Scientist: The target is an endoribonuclease L-PSP family protein from Alphaproteobacteria: MTNGRGLSPPFFVEGIMTITRIHSGGPYETKVGYCRAVVAGGFVHVAGTVGEGETVEDQCRAALETVRSALDRAGTSLANAVRVTYYLPDRAEFEPCWPILAAAFGDDPPAATMIECGLIDPKYRIEIEVTALAG

The starting nanobody is: QVQLQESGGGLEQPGGSLRLSCATSGVTFGIRTIGWYRQAPGKQRELVATFDGDYRAAYADFVEGRFTISRDNAKNTVYLQMNGLRPEDTAVYYCHAWTFDDDTGKSESYWGQGTQVTVSS

Predicted structure:
């Protein structure tokens, strides 16, 4: 069975060749076919994330906490974020979030994009999508 | 559940300084952000400075480097050092704490009573 292959070195890099999916248990994950985050190829891709709250600032805070939780479960953190995209129905609501975002990302900010667009439910005022280096 | 008590407001001249204090008490372990908002008469309340748990402090653009948020965890107190005060800084300043429960996803905002800052012209 293992002609030469059974004697293969212990350097099988199984983790590099695998995809790990992190699930949050939300009702839409199975309905739509998505998960909270995917770890692959040295990166963690966090699904677009919204938060609850009466103000855009509170929604931003809540979305960031959900992203942090996903990154923590993937063994990394916001400090390793390399790309962030913000989706807001009203571009004027981005500036109120600036201090929250600056505090969250610190001295190691990711490459960033902000887009004005509709979100899946009109009650949401910000959605955040993050990609980070795997830990 | 979270109780916030501001102090340190008052009347100042342009260019003067004030230090605001916010003592926290009650059930505080869930606090994820704490900071300062202000509200001038007839205006919407606006974020001035925030301190995000173990993360860095950050400030609204209008602060322009004049204010510094800090904390003394032994005293459960957050401070706002305000330098270079301008008449447009006149407002009621509110301490704000935001809690988040990882298990339920629930969040809550808590506000102090506010402290008046007045900068004469």
């Amino acid at each position: 069975m293992t002609n030469g292959r059974g004697l293969s070195p212990p350097f099988f890099v199984e983790g590099i060749m695998t995809i790990t999916r992190i699930h949050s248990g939300g009702p839409y994950e199975t309905k739509v076919g998505y998960c909270r985050a995917v770890v692959a190829g040295g990166f963690v891709h966090v699904a677009g994330t919204v938060g609850e709250g009466e103000t855009v600032e509170d929604q931003c805070r809540a979305a960031l906490e959900t992203v942090r939780s996903a990154l923590d479960r993937a063994g990394t953190s916001l400090a390793n974020a390399v790309r962030v995209t913000y989706y807001l129905p009203d571009r004027a609501e981005f500036e109120p979030c600036w201090p929250i975002l600056a505090a969250a990302f610190g001295d190691d900010p990711p490459a960033a994009t902000m887009i004005e667009c509709g979100l899946i439910d009109p009650k949401y005022r910000i959605e955040i999508e993050v990609t980070a280096l795997a830990g | 559940q979270v109780q916030l008590q501001e102090s340190g407001g008052g009347l100042e001249q342009p260019g003067g300084s004030l230090r605001l204090s916010c003592a926290t008490s009650g059930v505080t372990f869930g606090i994820r952000t704490i900071g300062w908002y202000r509200q001038a008469p007839g205006k919407q309340r606006e974020l001035v400075a925030t301190f995000d748990g173990d993360y860095r402090a950050a400030y609204a653009d209008f602060v322009e480097g004049r204010f510094t948020i800090s904390r003394d965890n032994a005293k459960n107190t957050v401070y706002l050092q305000m330098n270079g005060l301008r008449p447009e800084d006149t407002a009621v300043y509110y301490c704000h704490a935001w809690t988040f429960d990882d298990d339920t996803g629930k969040s809550e905002s808590y506000w102090g009573q506010g402290t008046q800052v007045t900068v004469s012209s």

Every structure and binding outcome here is predicted, not measured.

The first round changes binder Arg56 to Pro, numbering straight along the chain. Does that cost us any predicted binding?

Colleague: Yes, a great deal of predicted binding is lost. Arg56, in CDR2, rests against target Gly106, while the proline variant has no reliable placement on the target. Proline removes a long, charged side chain and constrains the backbone, and either could matter.

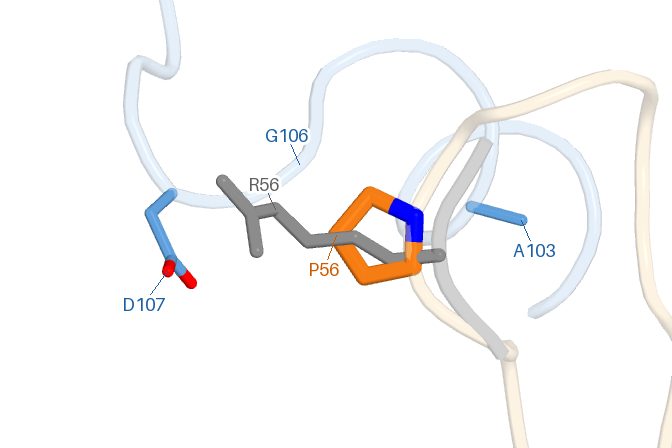
Binder Arg56 to Pro, overlaid on the parent pose, with the old side chain gray, the new one orange, and target Ala103, Gly106 and Asp107 blue. In every panel, a dashed line is a polar contact in that particular model; the description keeps to bonds found in a majority of the models.

Scientist: Compare binder Thr33 to Asp with the parent sequence. Which is predicted to bind more tightly?

Colleague: The parent, by a wide margin. Thr33, in CDR1, hydrogen-bonds to target Arg61. Aspartate might seem a natural partner for arginine, but the variant finds no convincing pose, so a nearby opposite charge appears not to be enough.

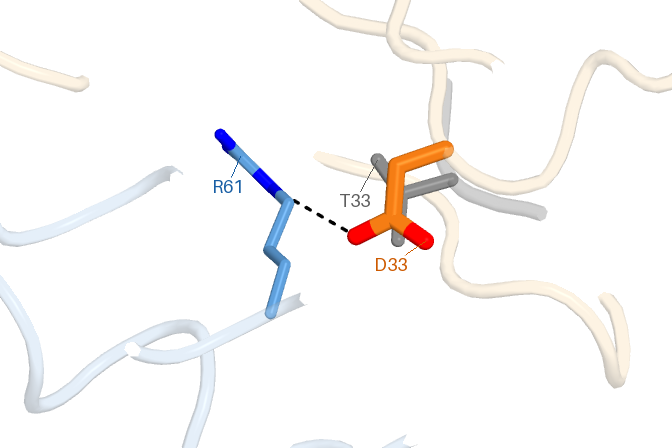
Binder Thr33 to Asp, with target Arg61.

Scientist: Suppose I claim that binder Arg56 to Lys improves predicted binding. Do you agree?

Colleague: I disagree; it is predicted to bind far worse. The parent's contact with target Gly106 gives way to an uncertain placement. Lysine keeps the positive charge, which suggests that arginine's reach or its broad hydrogen-bonding tip matters here.

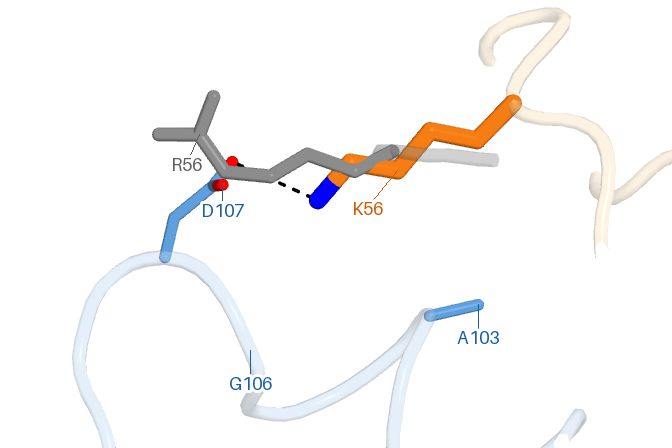
Binder Arg56 to Lys, with target Ala103, Gly106 and Asp107.

Scientist: After Thr50 to Ser, is the binder expected to attach better?

Colleague: No, it is expected to attach much less well. Thr50, in CDR2, sits against target Pro99, and with serine no dependable complex emerges. Serine keeps the hydroxyl but lacks the methyl group, so that small piece of nonpolar packing may be important.

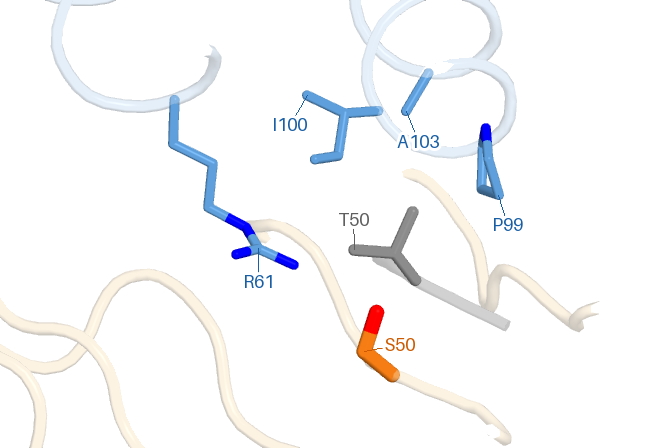
Binder Thr50 to Ser, with target Arg61, Pro99, Ile100 and Ala103.

Scientist: True or false: binder Arg32 to Glu weakens predicted binding.

Colleague: True, and the predicted loss is large. Arg32, in CDR1, lies against target Glu65 and forms a salt bridge with it. Reversing the charge would put two acids together, which plausibly explains why the variant cannot be placed with confidence.

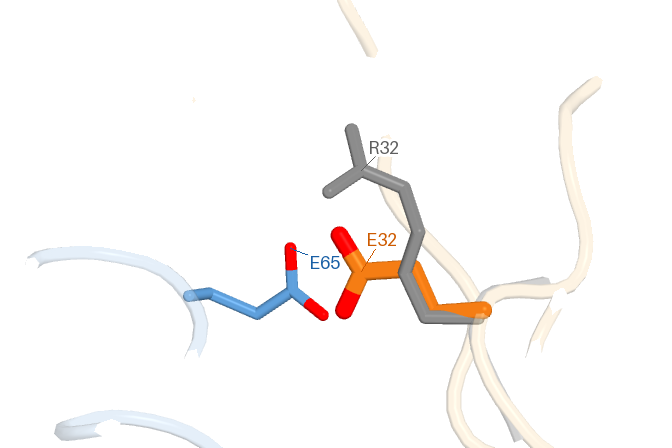
Binder Arg32 to Glu, overlaid on the parent pose, with target Glu65.

Scientist: Which way does binder Thr33 to Met shift affinity?

Colleague: Downward, with a steep predicted drop. Methionine lacks the hydroxyl that threonine can offer target Arg61, and the variant has no settled pose. A flexible, nonpolar chain apparently does not compensate in this setting.

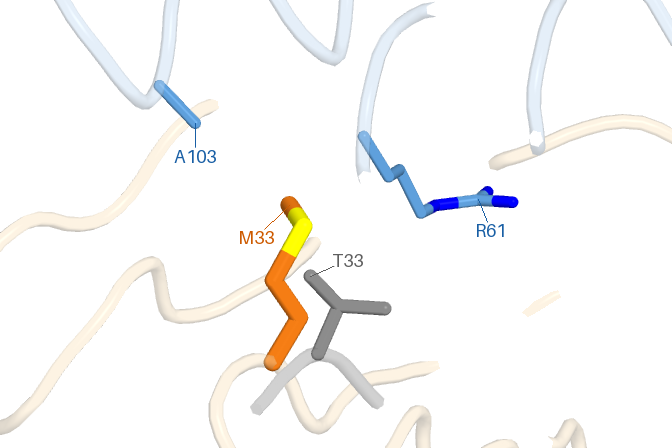
Binder Thr33 to Met, with target Arg61 and Ala103.

Scientist: Is there a binding cost to changing binder Phe100 to Leu?

Colleague: Yes, a heavy one is predicted. Phe100, in CDR3, covers Ala62 and Glu65 on a target helix, whereas the leucine variant's position is uncertain. Both residues are hydrophobic, so the ring's size or flat shape probably matters.

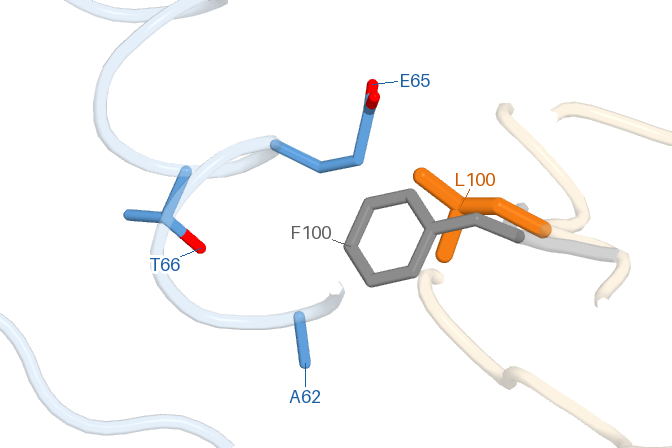
Binder Phe100 to Leu, with target Ala62, Glu65 and Thr66.

Scientist: Between binder Trp98 to Gln and the parent sequence, which holds the target more tightly?

Colleague: The parent is predicted to, by far. Trp98, in CDR3, spans target Arg61, Ala62 and Glu65. With glutamine there is no trustworthy pose, perhaps because a smaller, polar side chain cannot replace an aromatic face along that helix.

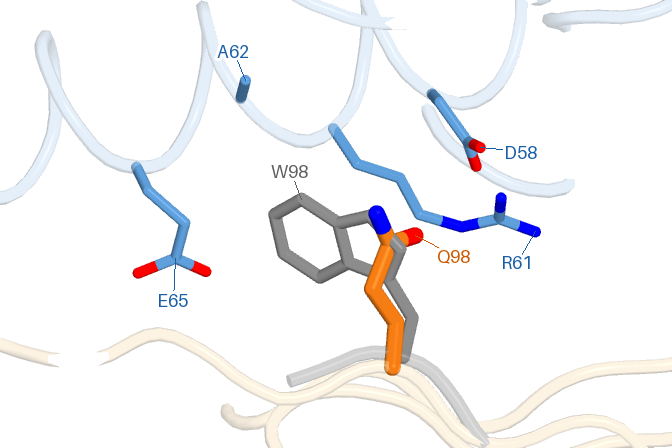
Binder Trp98 to Gln, overlaid on the parent pose, with target Asp58, Arg61, Ala62 and Glu65.

Scientist: Agree or disagree: Tyr55 to Asp in the nanobody makes a better binder.

Colleague: Disagree; computed binding is far worse. Tyr55, in CDR2, has no consistent contact with the target, yet the variant loses any reliable placement. The contacts do not explain this. The starting design remains the parent sequence.

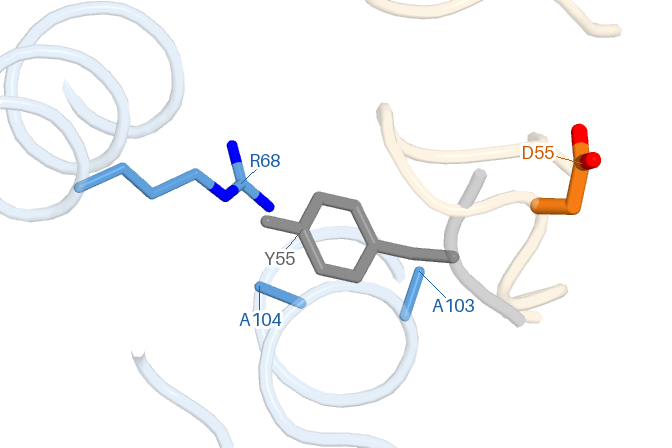
Binder Tyr55 to Asp, overlaid on the parent pose, with target Arg68, Ala103 and Ala104.

Scientist: Does the binder attach better after changing its Asp52 to Trp?

Colleague: Yes, it is predicted to attach better, and this becomes the parent sequence. Asp52, in CDR2, forms a salt bridge with target Arg68 and touches Ala103, but also sits near the negative Glu65. Tryptophan spreads across target Arg61, Leu64, Glu65, Arg68, Ile100 and Ala103. Broader packing and relief from charge repulsion seem to outweigh the lost salt bridge.

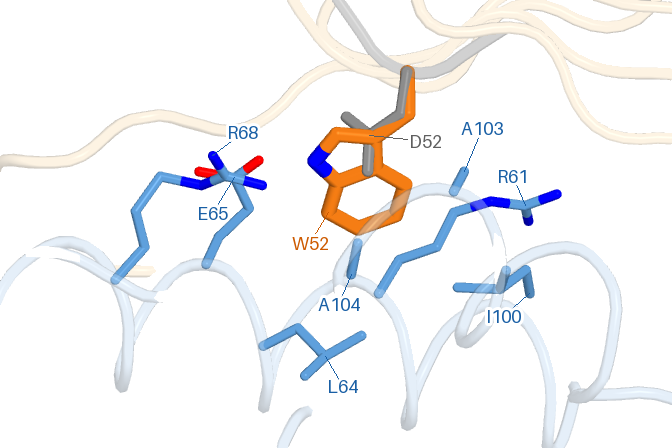
Binder Asp52 to Trp, with target Arg61, Leu64, Glu65, Arg68, Ile100 and Ala103.

Scientist: True or false: with binder Thr33 to Phe, binding is weaker than in this parent.

Colleague: False; modelled binding is tighter, and the edit is carried forward. Threonine touches and hydrogen-bonds to target Arg61. Phenylalanine gives up the bond but stays against Arg61 and reaches target Ile100. Meanwhile binder Trp52 leaves those two residues and meets target Leu78. The rings may be dividing the surface between them. Since aspartate and methionine were tried without Trp52, the comparison with them is imperfect.

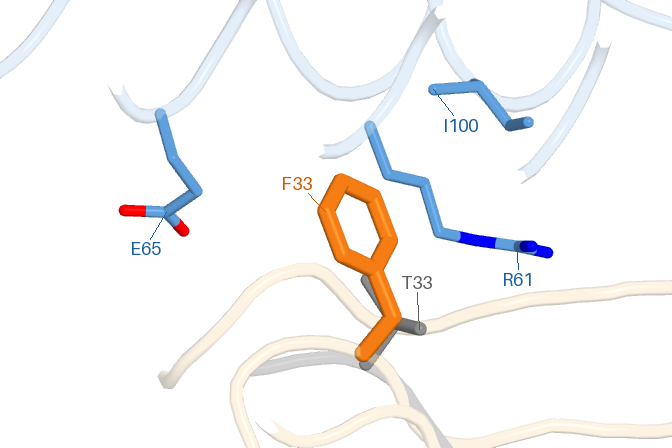
Binder Thr33 to Phe, with target Arg61, Glu65 and Ile100.

Scientist: In which direction should binder Ser109 to Tyr move affinity?

Colleague: Predicted affinity falls sharply. Ser109, in CDR3, hydrogen-bonds to target Asp58, and the tyrosine variant has no clear binding pose. Tyrosine also carries a hydroxyl, but on a bulky ring that may not fit here.

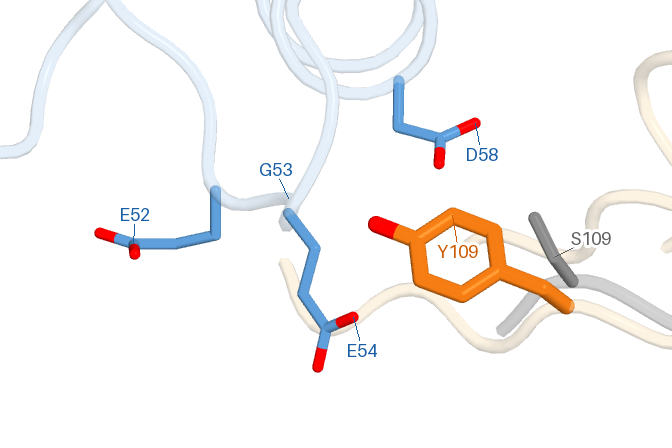
Binder Ser109 to Tyr, with target Glu52, Gly53, Glu54 and Asp58.

Scientist: Do we give up any binding with binder Ser109 to Asn?

Colleague: No, predicted binding roughly holds. Asparagine preserves the hydrogen bond to target Asp58, so a compact polar residue seems sufficient. Elsewhere, binder Leu47 loses contact with target Ile100, and binder Asp61 with target Trp98. With no clear gain, the parent keeps serine.

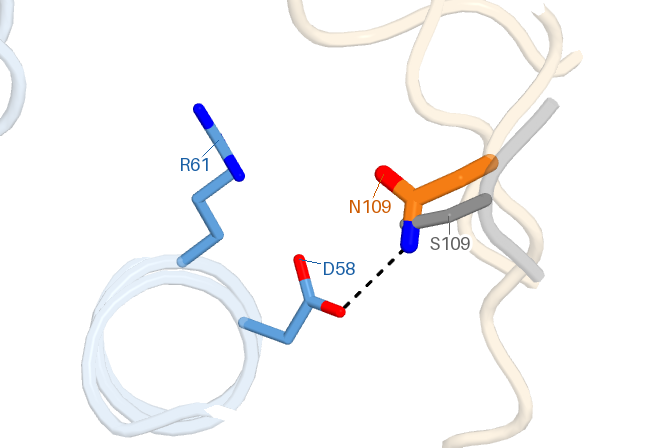
Binder Ser109 to Asn, with target Asp58 and Arg61.

Scientist: Set binder Phe33 to Leu beside the parent sequence. Which binds more tightly?

Colleague: The parent, with a large predicted advantage. Phenylalanine presses on target Arg61 and Ile100, while leucine makes no lasting target contact. Binder Trp52 regains target Ile100 but loses Arg68 and Leu78, and binder Leu47 loses target Ile100. The ring at position 33 may therefore also help position its neighbours.

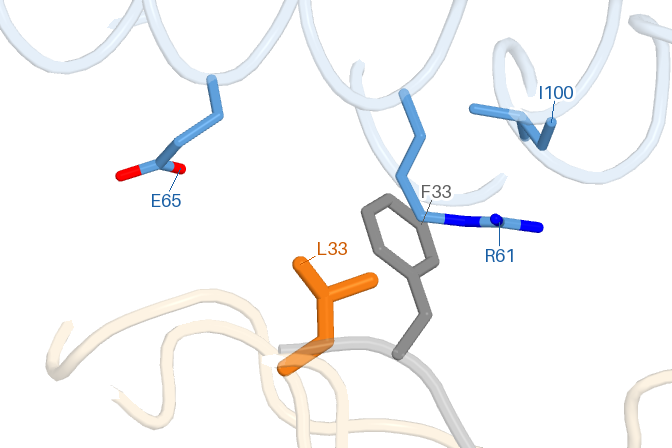
Binder Phe33 to Leu, with target Arg61, Glu65 and Ile100.

Scientist: Take the claim that binder Arg56 to Ile improves on the parent. Do you agree?

Colleague: No, it is predicted to bind worse. In this parent, Arg56 hydrogen-bonds to the backbone of target Ala103 and Ala104, lies against Ala103 and Asp107, and forms salt bridges with Asp107 and Asp108. Isoleucine retains only the Ala103 packing, so the missing polar interactions are the likely cause.

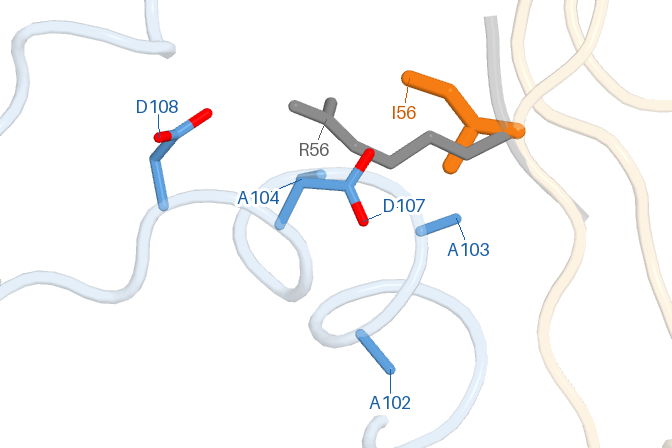
Binder Arg56 to Ile, with target Ala103, Ala104, Asp107 and Asp108.

Scientist: With its Ala58 changed to Tyr, does the binder attach better than before?

Colleague: No, it is expected to attach less well. Either side chain at this CDR2 position touches target Pro99, Ala102 and Ala103. With tyrosine, however, binder Arg56 loses its hydrogen bond to target Ala103, and binder Leu47 and Asp61 lose contact with target Ile100 and Trp98, respectively. The added bulk may wedge the surfaces apart.

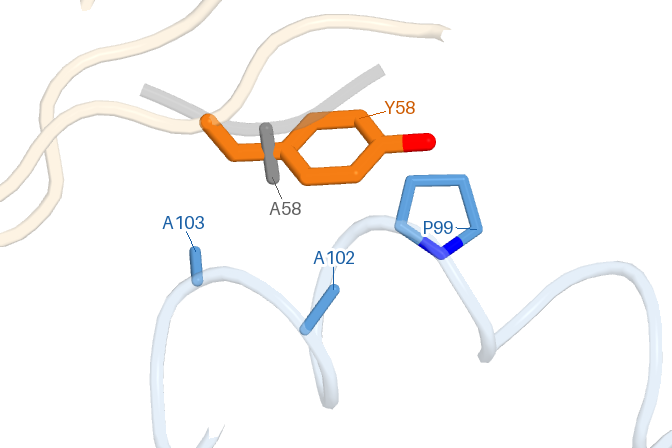
Binder Ala58 to Tyr, with target Pro99, Ala102 and Ala103.

Scientist: True or false: binder Trp98 to Phe loosens binding relative to the parent.

Colleague: False; predicted binding is much tighter, and the edit joins the parent sequence. Phenylalanine keeps target Arg61 and Ala62 and trades Glu65 for Asp58. Binder Arg32, Phe33 and Tyr37 gain packing against target Arg68, Glu65 and Arg61, respectively. There are losses too: binder Trp52 and Phe100 no longer pack against target Glu65 and Ala62, respectively, and binder Arg56 loses its salt bridge to target Asp107. A smaller ring may let the whole interface settle more favorably while preserving the aromatic face that glutamine lacks.

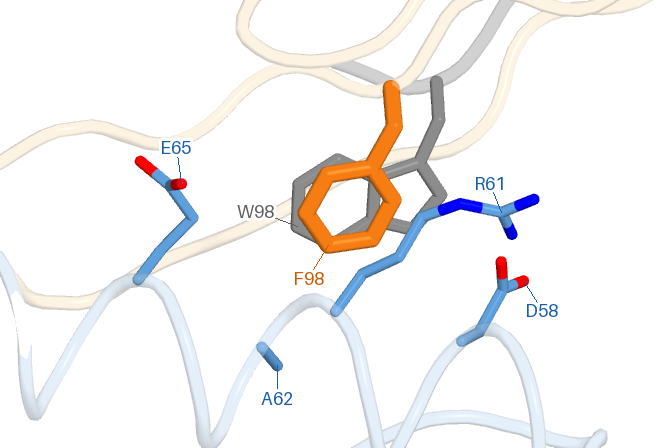
Binder Trp98 to Phe, with target Asp58, Arg61, Ala62 and Glu65.

Scientist: Which way would binder Trp52 to Tyr shift affinity?

Colleague: Neither way; predicted affinity is about unchanged, so tryptophan stays. Both residues hydrogen-bond to target Glu65 and contact Leu78, Ala103 and Ala104, with tyrosine leaning on Glu65 in place of Arg68. Binder Phe33 loses target Glu65, and binder Arg56 loses its hydrogen bond to target Ala103. Either aromatic hydrogen-bond donor appears to serve.

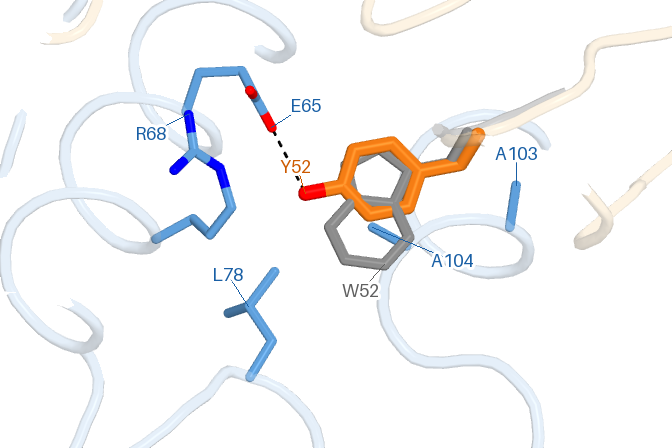
Binder Trp52 to Tyr, with target Glu65, Arg68, Leu78, Ala103 and Ala104.

Scientist: Which design comes out best overall?

Colleague: The nanobody carrying Asp52 to Trp, Thr33 to Phe and Trp98 to Phe. It has a confidently modelled interface and is predicted to bind far better than the start.

Its sequence is: QVQLQESGGGLEQPGGSLRLSCATSGVTFGIRFIGWYRQAPGKQRELVATFWGDYRAAYADFVEGRFTISRDNAKNTVYLQMNGLRPEDTAVYYCHAFTFDDDTGKSESYWGQGTQVTVSS

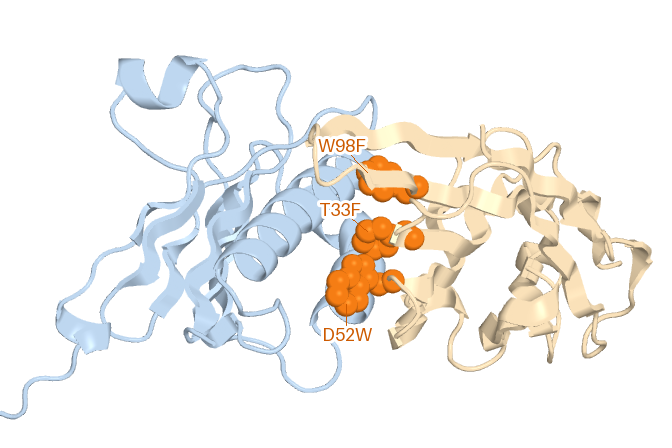
The whole final complex, with the target pale blue, the binder pale orange, and side chains that differ from the start as orange spheres.

Scientist: What does this target want from a binder?

Colleague: The predictions favor well-fitted aromatic rings against its helices. That means phenylalanine at binder position 33 over target Arg61 and Ile100, and tryptophan or tyrosine at binder position 52, reaching target Leu78 and hydrogen-bonding to Glu65. Phenylalanines at binder positions 98 and 100 follow the target helix from Asp58 to Thr66.

Around those rings, they favor binder Arg32 paired with target Glu65, binder Arg56 bonded to the backbone of target Ala103 and Ala104, and serine or asparagine at binder position 109 for target Asp58. Binder Thr50 and the small Ala58 suit the surface around target Pro99.

They disfavor replacing either arginine, placing a bulky tyrosine at binder position 58 or 109, trimming Thr50 to serine, or exchanging the rings for leucine at 33 or 100 or glutamine at 98. Aspartate and methionine at 33 also fare badly in the starting design, as does aspartate at 55, so even a position with no steady target contact deserves care.